# Mutating a minibinder against a gamma-glutamylcyclotransferase family protein

The target is a gamma-glutamylcyclotransferase family protein from Limnochorda pilosa.

Target sequence: MGARGGARVLLFVYGTLRRGFKNHGRYLAGRTTFAGRAVLRGAVLVHLPEGYPAALGTGEAEDLVHGELYRLPDDAAHARSIVAGLDALEDYLGPGDPRNLYERAERAVEAGGGTRPVALVYLHARPQEALERGILVPGGDWTAFVRREASGAWS

Starting minibinder sequence: MRFTPEQRAQYREILEVLAARYPELLPEYKENFERFARALSPDEALRIFRKSVRLVIRFLDAAQ

Predicted structure:
Amino acid sequence: MGARGGARVLLFVYGTLRRGFKNHGRYLAGRTTFAGRAVLRGAVLVHLPEGYPAALGTGEAEDLVHGELYRLPDDAAHARSIVAGLDALEDYLGPGDPRNLYERAERAVEAGGGTRPVALVYLHARPQEALERGILVPGGDWTAFVRREASGAWS
Amino acid sequence: MRFTPEQRAQYREILEVLAARYPELLPEYKENFERFARALSPDEALRIFRKSVRLVIRFLDAAQ
Repeated sequence: MGARGGARVLLFVYGTLRRGFKNHGRYLAGRTTFAGRAVLRGAVLVHLPEGYPAALGTGEAEDLVHGELYRLPDDAAHARSIVAGLDALEDYLGPGDPRNLYERAERAVEAGGGTRPVALVYLHARPQEALERGILVPGGDWTAFVRREASGAWS
Repeated sequence: MRFTPEQRAQYREILEVLAARYPELLPEYKENFERFARALSPDEALRIFRKSVRLVIRFLDAAQ
């Protein structure tokens, strides 16, 4: 982390790290500040058989993923600790490592007030494998998808 | 019958596109479609299925 490393780091989450889901409490609650809802363009969501989503970079402007922004603490060591925990959760070992399950990327997202801040986001490292194993989430909205699945439509 | 003949023809067209490139994926993709279709309107299910097939072909082709 450089001299500017702790300030204004944003994280975009779209799945189990969202408020009300299983990983929010351990990784984000009490440690980050909710900074609003946002949309990531150029990506789609797949729901994996394991019960969690993966975002896949497509580069197509009509593709979008709905999510939430969280601001990491200004303290650089604390921010690094949070990111290290998220990297472990997502099986990210470093840029381009063939063992990665997800890649940590920096992407502009569309946020409140017409702003486009850059946020950290975890994208699936092998989108073809995700598409072979999973189901494309309509509209890129995992919460709506989970409600449909919970209604028994797929069991 | 939930799907019109025109919608069933669209489904067959999408499967033919997948089969021409990666026929080994047909069983899982048919199963996935059946799961989608229970929760979605026929037109929404077909749009999502077509997109899924197009994307998987694109990514597999790029991995060549």

All structures and outcomes here are computed predictions, and none has been measured in an experiment.

## Step 1: E to A at position 13

Binder E13 sits in helix 1 and has no steady contact with the target. With alanine there, the binder is predicted to bind far more weakly than the running best, for now the starting design. The variant cannot be placed on the target with confidence, and the contacts do not explain why.

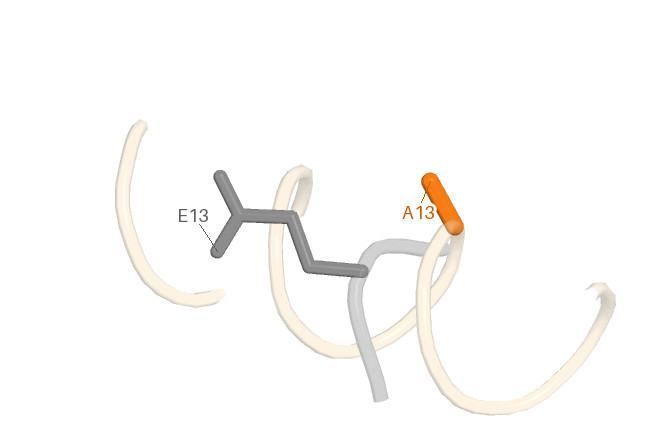
E to A at position 13, overlaid on the earlier pose, with the old side chain gray, the new one orange and no target residue (blue in other close-ups) near enough to draw. Only one of the repeated predictions is pictured each time, with dashes for its possible hydrogen bonds; only those that persist from model to model count as bonds in the text.

## Step 2: K to R at position 30

Binder K30, in helix 2, also lacks a steady partner on the target. Arginine is predicted to strongly disfavor complex formation. No reliable pose emerges, and since the charge is conserved, there is no obvious cause. Lysine stays.

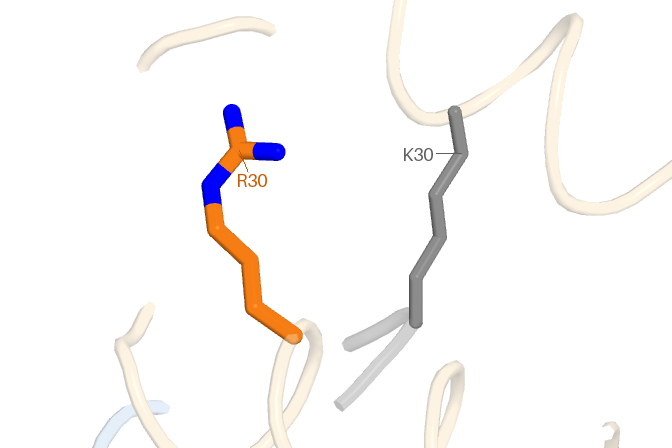
K to R at position 30, overlaid on the earlier pose, with no target residue close enough to show.

## Step 3: L to H at position 55

In helix 3, binder L55 rests against target V44 and T58. In the histidine variant, the modelled association is weaker than in the running best, so leucine is retained.

H55 still touches T58 and hydrogen-bonds to target D63, but leaves V44. Binder K51 loses its salt bridges to target E60 and E62, while target T58 trades packing with binder R58 for F59. A polar ring probably suits this partly nonpolar spot less well than leucine does.

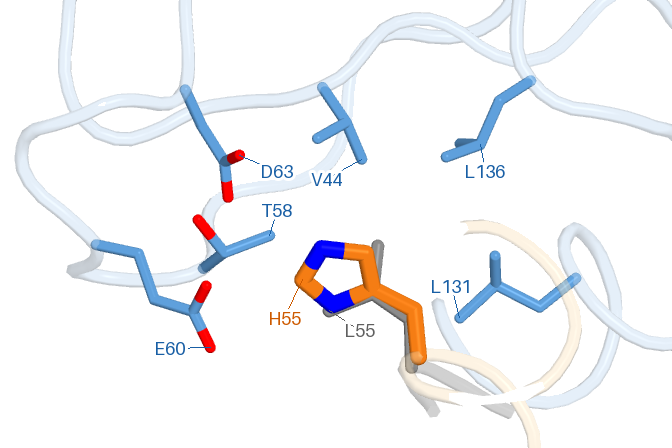
L to H at position 55, with target V44, T58, E60, D63, L131 and L136.

## Step 4: K to R at position 51

Binder K51, in helix 3, lies across target L136 and forms salt bridges with target E60, E62 and D63. Against the running best, the arginine variant's predicted binding is judged far worse, and it is dropped. Its placement is uncertain. Positive charge alone seems insufficient here, perhaps because the broad guanidinium group cannot fit where lysine's small tip does.

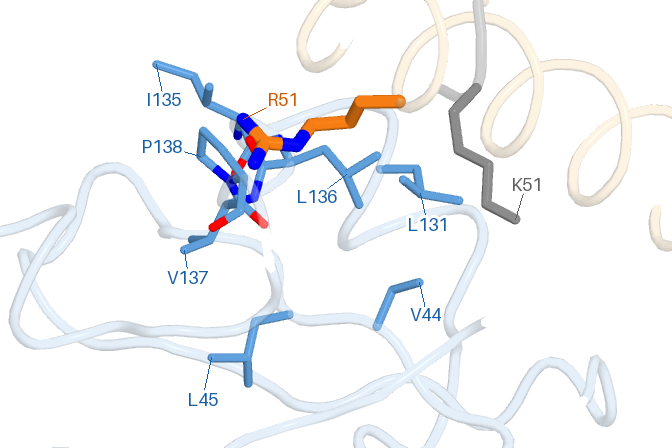
K to R at position 51, overlaid on the earlier pose, near target V44, L45, L131 and I135 through P138.

## Step 5: L to F at position 25

Binder L25, in helix 2, leans on target E132. The phenylalanine variant is expected to bind much less strongly than the running best and is set aside. F25 touches the same glutamate and no other contact changes. The ring may be too bulky, but the contacts do not account for so large a drop.

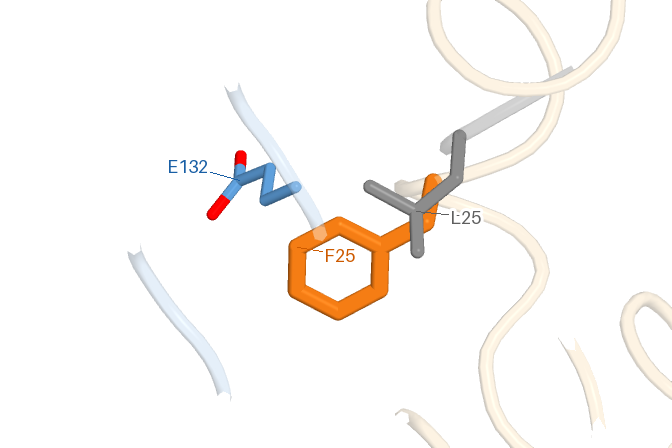
L to F at position 25, beside target E132.

## Step 6: Y to N at position 29 and E to R at position 44

Binder Y29, in helix 2, lies against target L131 and E132 and hydrogen-bonds to the L131 backbone. Binder E44, in helix 3, touches target P138 and pairs with target R148. The double variant's computed affinity comes out far behind the running best, and neither mutation is kept.

There is no trustworthy pose to inspect. Asparagine may be too short to replace the ring, and arginine may repel R148, but the effects cannot be separated.

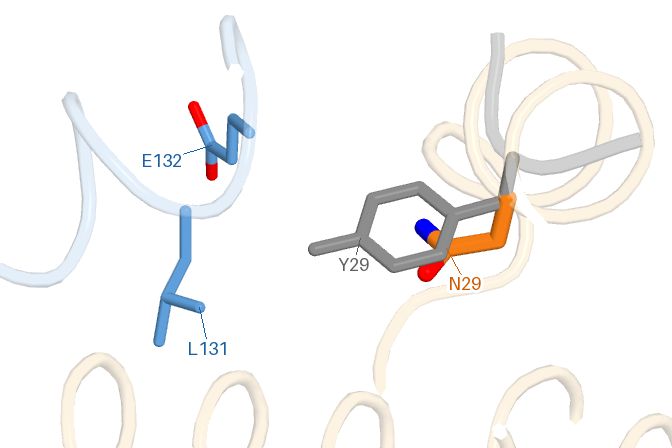
Y to N at position 29, with target L131 and E132.

## Step 7: L to I at position 40 and S to P at position 52

Binder L40, in the loop before helix 3, touches target P138, and binder S52, within that helix, meets target L136. This variant is predicted to bind far more weakly than the running best and is discarded. It finds no convincing position on the target. Proline is the natural suspect because it disrupts helical hydrogen bonding, though the isoleucine could contribute.

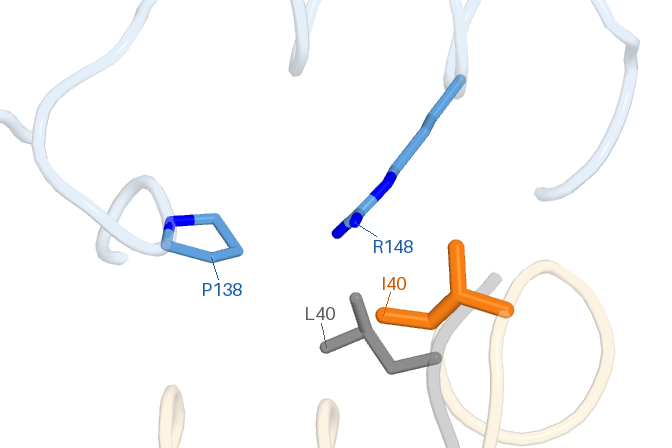
L to I at position 40, overlaid on the earlier pose, with target P138 and R148.

## Step 8: L to F at position 55 and R to E at position 58

Binder L55 contacts target V44 and T58. A helical turn along, binder R58 rests on T58, hydrogen-bonds to its backbone and forms a salt bridge with target E60. Together, the mutations are predicted to strongly disfavor complex formation, so the running best stands.

The modelled arrangement is too uncertain to read. Glutamate would face the like charge of E60, and phenylalanine might crowd V44; either could be responsible.

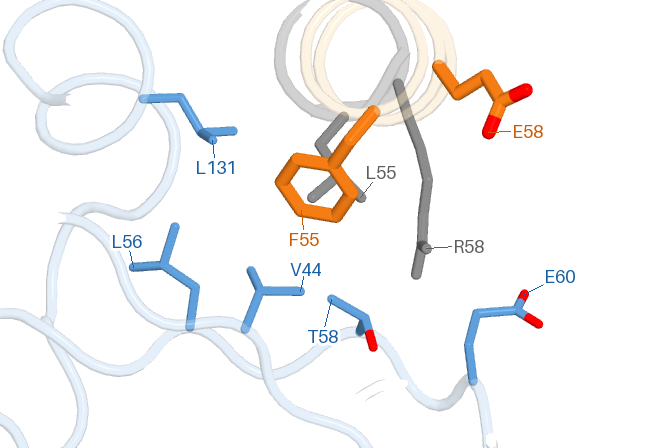
L to F at position 55 and R to E at position 58, with target V44, L56, T58, E60 and L131.

## Step 9: R to E at position 58 and L to Q at position 60

Binder R58, the partner of target T58 and E60, now changes alongside binder L60, which touches target Q128 from late in helix 3. In this variant the predicted association is much weaker than in the running best, which remains the starting design. Again no dependable pose appears. The charge reversal shared with step 8 is a plausible cause, but it is never tested alone.

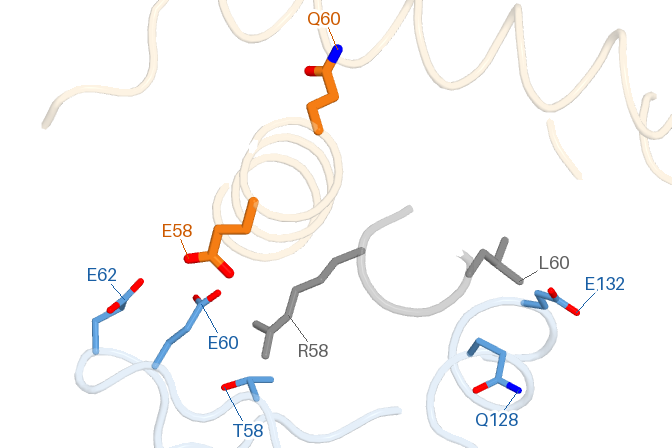
R to E at position 58 and L to Q at position 60, overlaid on the earlier pose, with target T58, E60, E62, Q128 and E132.

## Step 10: F to M at position 36

Binder F36, in helix 2, sits against target I135 and L136. The methionine variant's predicted binding is judged better, and it becomes the running best.

M36 keeps I135 and exchanges L136 for target W154. Helix 3 gains contacts too: binder L55 with target L131, binder F59 with target T58, and binder L60 with target E132. The flexible side chain may let both helices settle more comfortably on the surface.

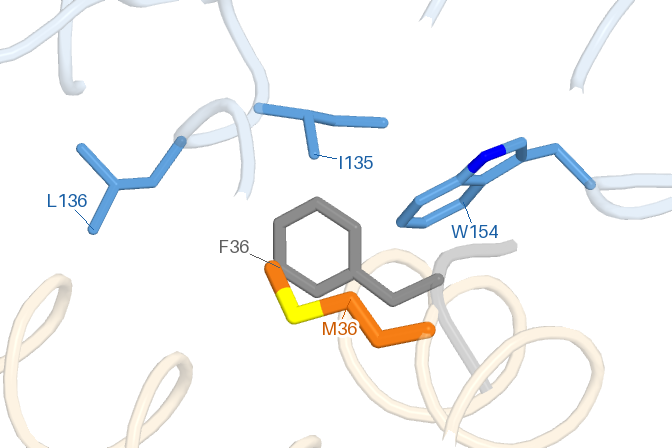
F to M at position 36, with target I135, L136 and W154.

## Step 11: Y to F at position 29 and A to K at position 39

In helix 2 of the running best, Y29 hydrogen-bonds to the backbone of target L131, and A39 touches target W154. The double variant is expected to bind about as strongly as the running best and is not adopted.

F29 lacks the hydrogen bond but lies against target L131 and E132. K39 reaches target F145 and hydrogen-bonds to the backbone of target R148. Binder N32 gains a hydrogen bond to the E132 backbone, as does the backbone of binder L40 to W154. However, binder E28 comes near the like-charged E132, binder L55 leaves target V44 and L131, and binder F59 leaves target T58. Gains and losses plausibly cancel.

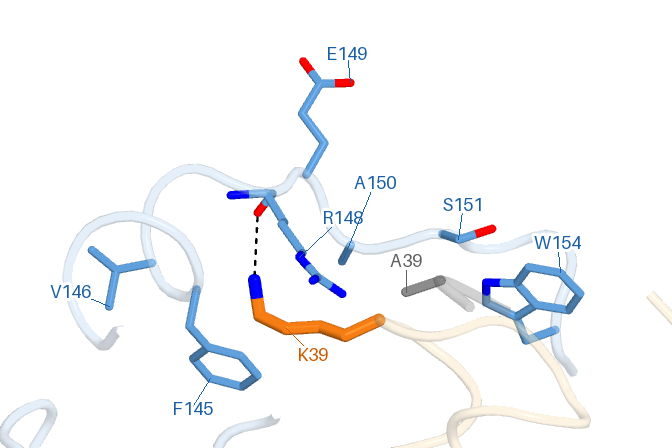
A to K at position 39, with target residues including F145, R148, E149 and W154.

## Step 12: F to E at position 59

Binder F59, in helix 3, covers target T58, P127, Q128 and L131. With glutamate, the computed affinity comes out far behind the running best, so phenylalanine stays.

E59 retains all these neighbors except T58. Binder R58 also stops packing against T58, and binder A63 loses target Q128. The likely cost is replacing a broad nonpolar ring with a charge that is poorly solvated beside proline and leucine.

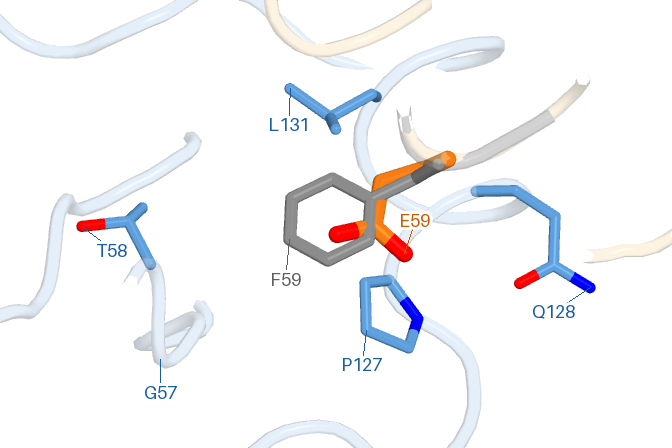
F to E at position 59, with target G57, T58, P127, Q128 and L131.

## Step 13: E to T at position 28

Binder E28, in helix 2, only grazes target E132 and R133. With threonine, the binder is predicted to bind more strongly than the running best, and the mutation is carried forward with M36. T28 merely brushes E132, so new packing does not explain the gain. Removing a negative charge near that glutamate may relieve repulsion.

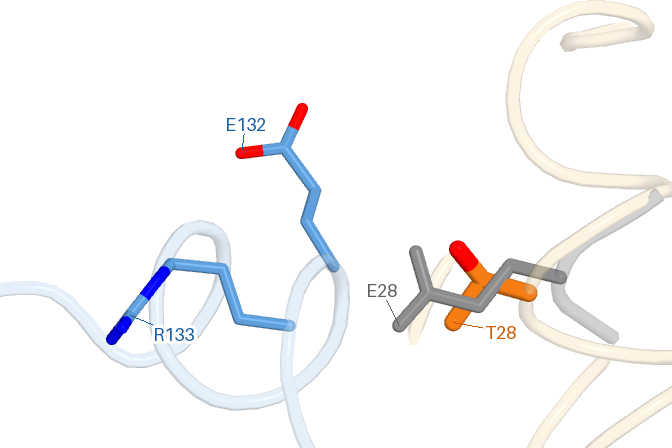
E to T at position 28, with target E132 and R133.

## Step 14: E to A at position 13 and M to Y at position 36

Binder E13 still has no steady target contact, while binder M36 touches target I135 and W154. The pair of mutations is predicted to favor complex formation, and both enter the running best.

A13 has no steady contact either. Y36 lies against target I135 and P138 and hydrogen-bonds to the backbone of target L136. Binder L55 shifts from target L131 to L136, binder L40 leaves P138, and binder K51 loses its salt bridge to target E60. A ring that both packs and hydrogen-bonds is an attractive explanation, although tyrosine is not tested alone. Given step 1, the effect of A13 appears to depend on the surrounding sequence.

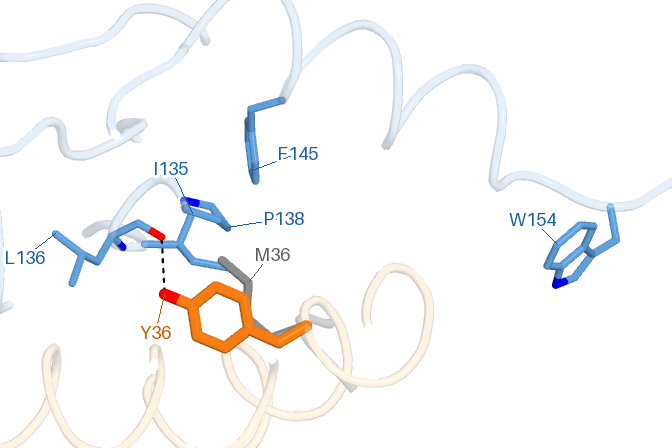
M to Y at position 36, with target I135, L136, P138, F145 and W154.

## Step 15: I to L at position 48

Binder I48, in helix 3, nestles against target L136 and P138. In the leucine variant, the modelled association is about as strong as in the running best, which keeps isoleucine. L48 has the same partners, though binder Y36 loses touch with P138. This patch seems to accept either aliphatic shape.

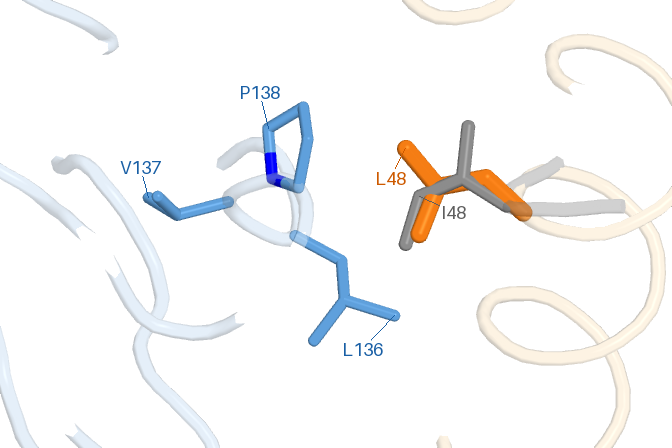
I to L at position 48, with target L136, V137 and P138.

## Step 16: N to S at position 32

Binder N32, in helix 2, hydrogen-bonds to the backbone of target G134 and touches target I135. The serine variant's predicted binding is judged worse than that of the running best, and asparagine stays.

S32 keeps I135 but loses the hydrogen bond, probably because it is too short. Binder K51 regains its salt bridge with target E60, which apparently does not compensate.

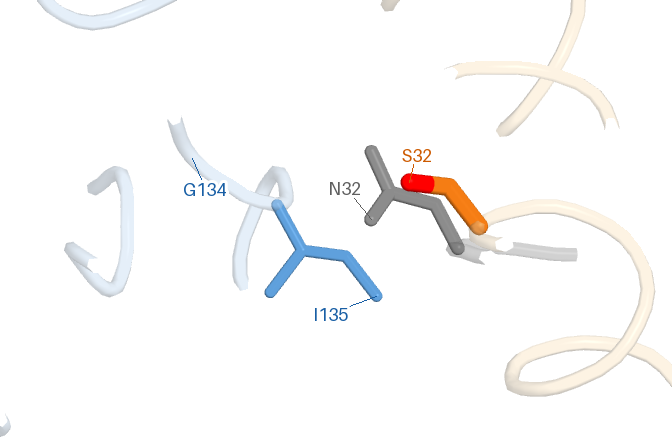
N to S at position 32, with target G134 and I135.

## The final design and what the predictions favor

The overall best is the design from step 14. Relative to the start, it carries E to A at position 13, E to T at position 28 and F to Y at position 36. Its predicted binding is far better than the starting design's, and its interface is modelled with confidence.

Final sequence: MRFTPEQRAQYRAILEVLAARYPELLPTYKENFERYARALSPDEALRIFRKSVRLVIRFLDAAQ

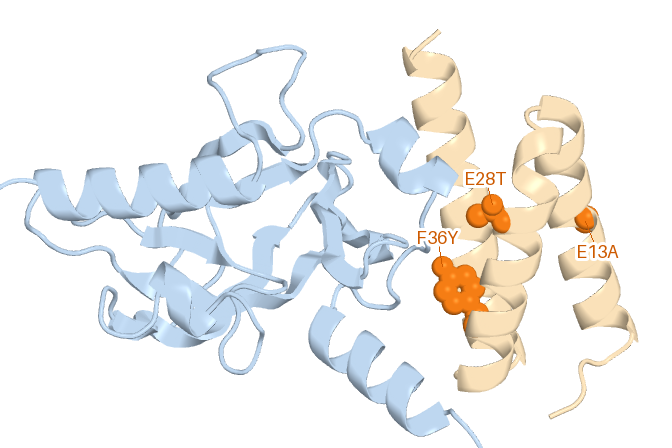
The final complex, with the target pale blue, the binder pale orange and the side chains that differ from the start as orange spheres.

On binder helix 2, the predictions favor side chains that hydrogen-bond to the target's backbone: Y29 to target L131, N32 to target G134 and Y36 to target L136. The case is clearest for N32, whereas phenylalanine at position 29 is tolerated alongside K39. They also prefer neutral threonine to glutamate at position 28, near target E132.

On binder helix 3, they favor nonpolar side chains over target V44, P127, L131, L136 and P138: isoleucine or leucine at position 48, leucine at 55 and phenylalanine at 59. Beside these, the best design presents positive charges to an acidic target loop, with binder K51 meeting target D63 and binder R54 and R58 meeting target E60.

The predictions argue against histidine at binder position 55, glutamate at 59 and serine at 32. Proline at 52 and glutamate at 58 are also suspect, though only from paired mutations. Even mild-looking substitutions need caution, since phenylalanine at 25 and arginine at 30 or 51 each sharply weaken the predicted binding of the starting design.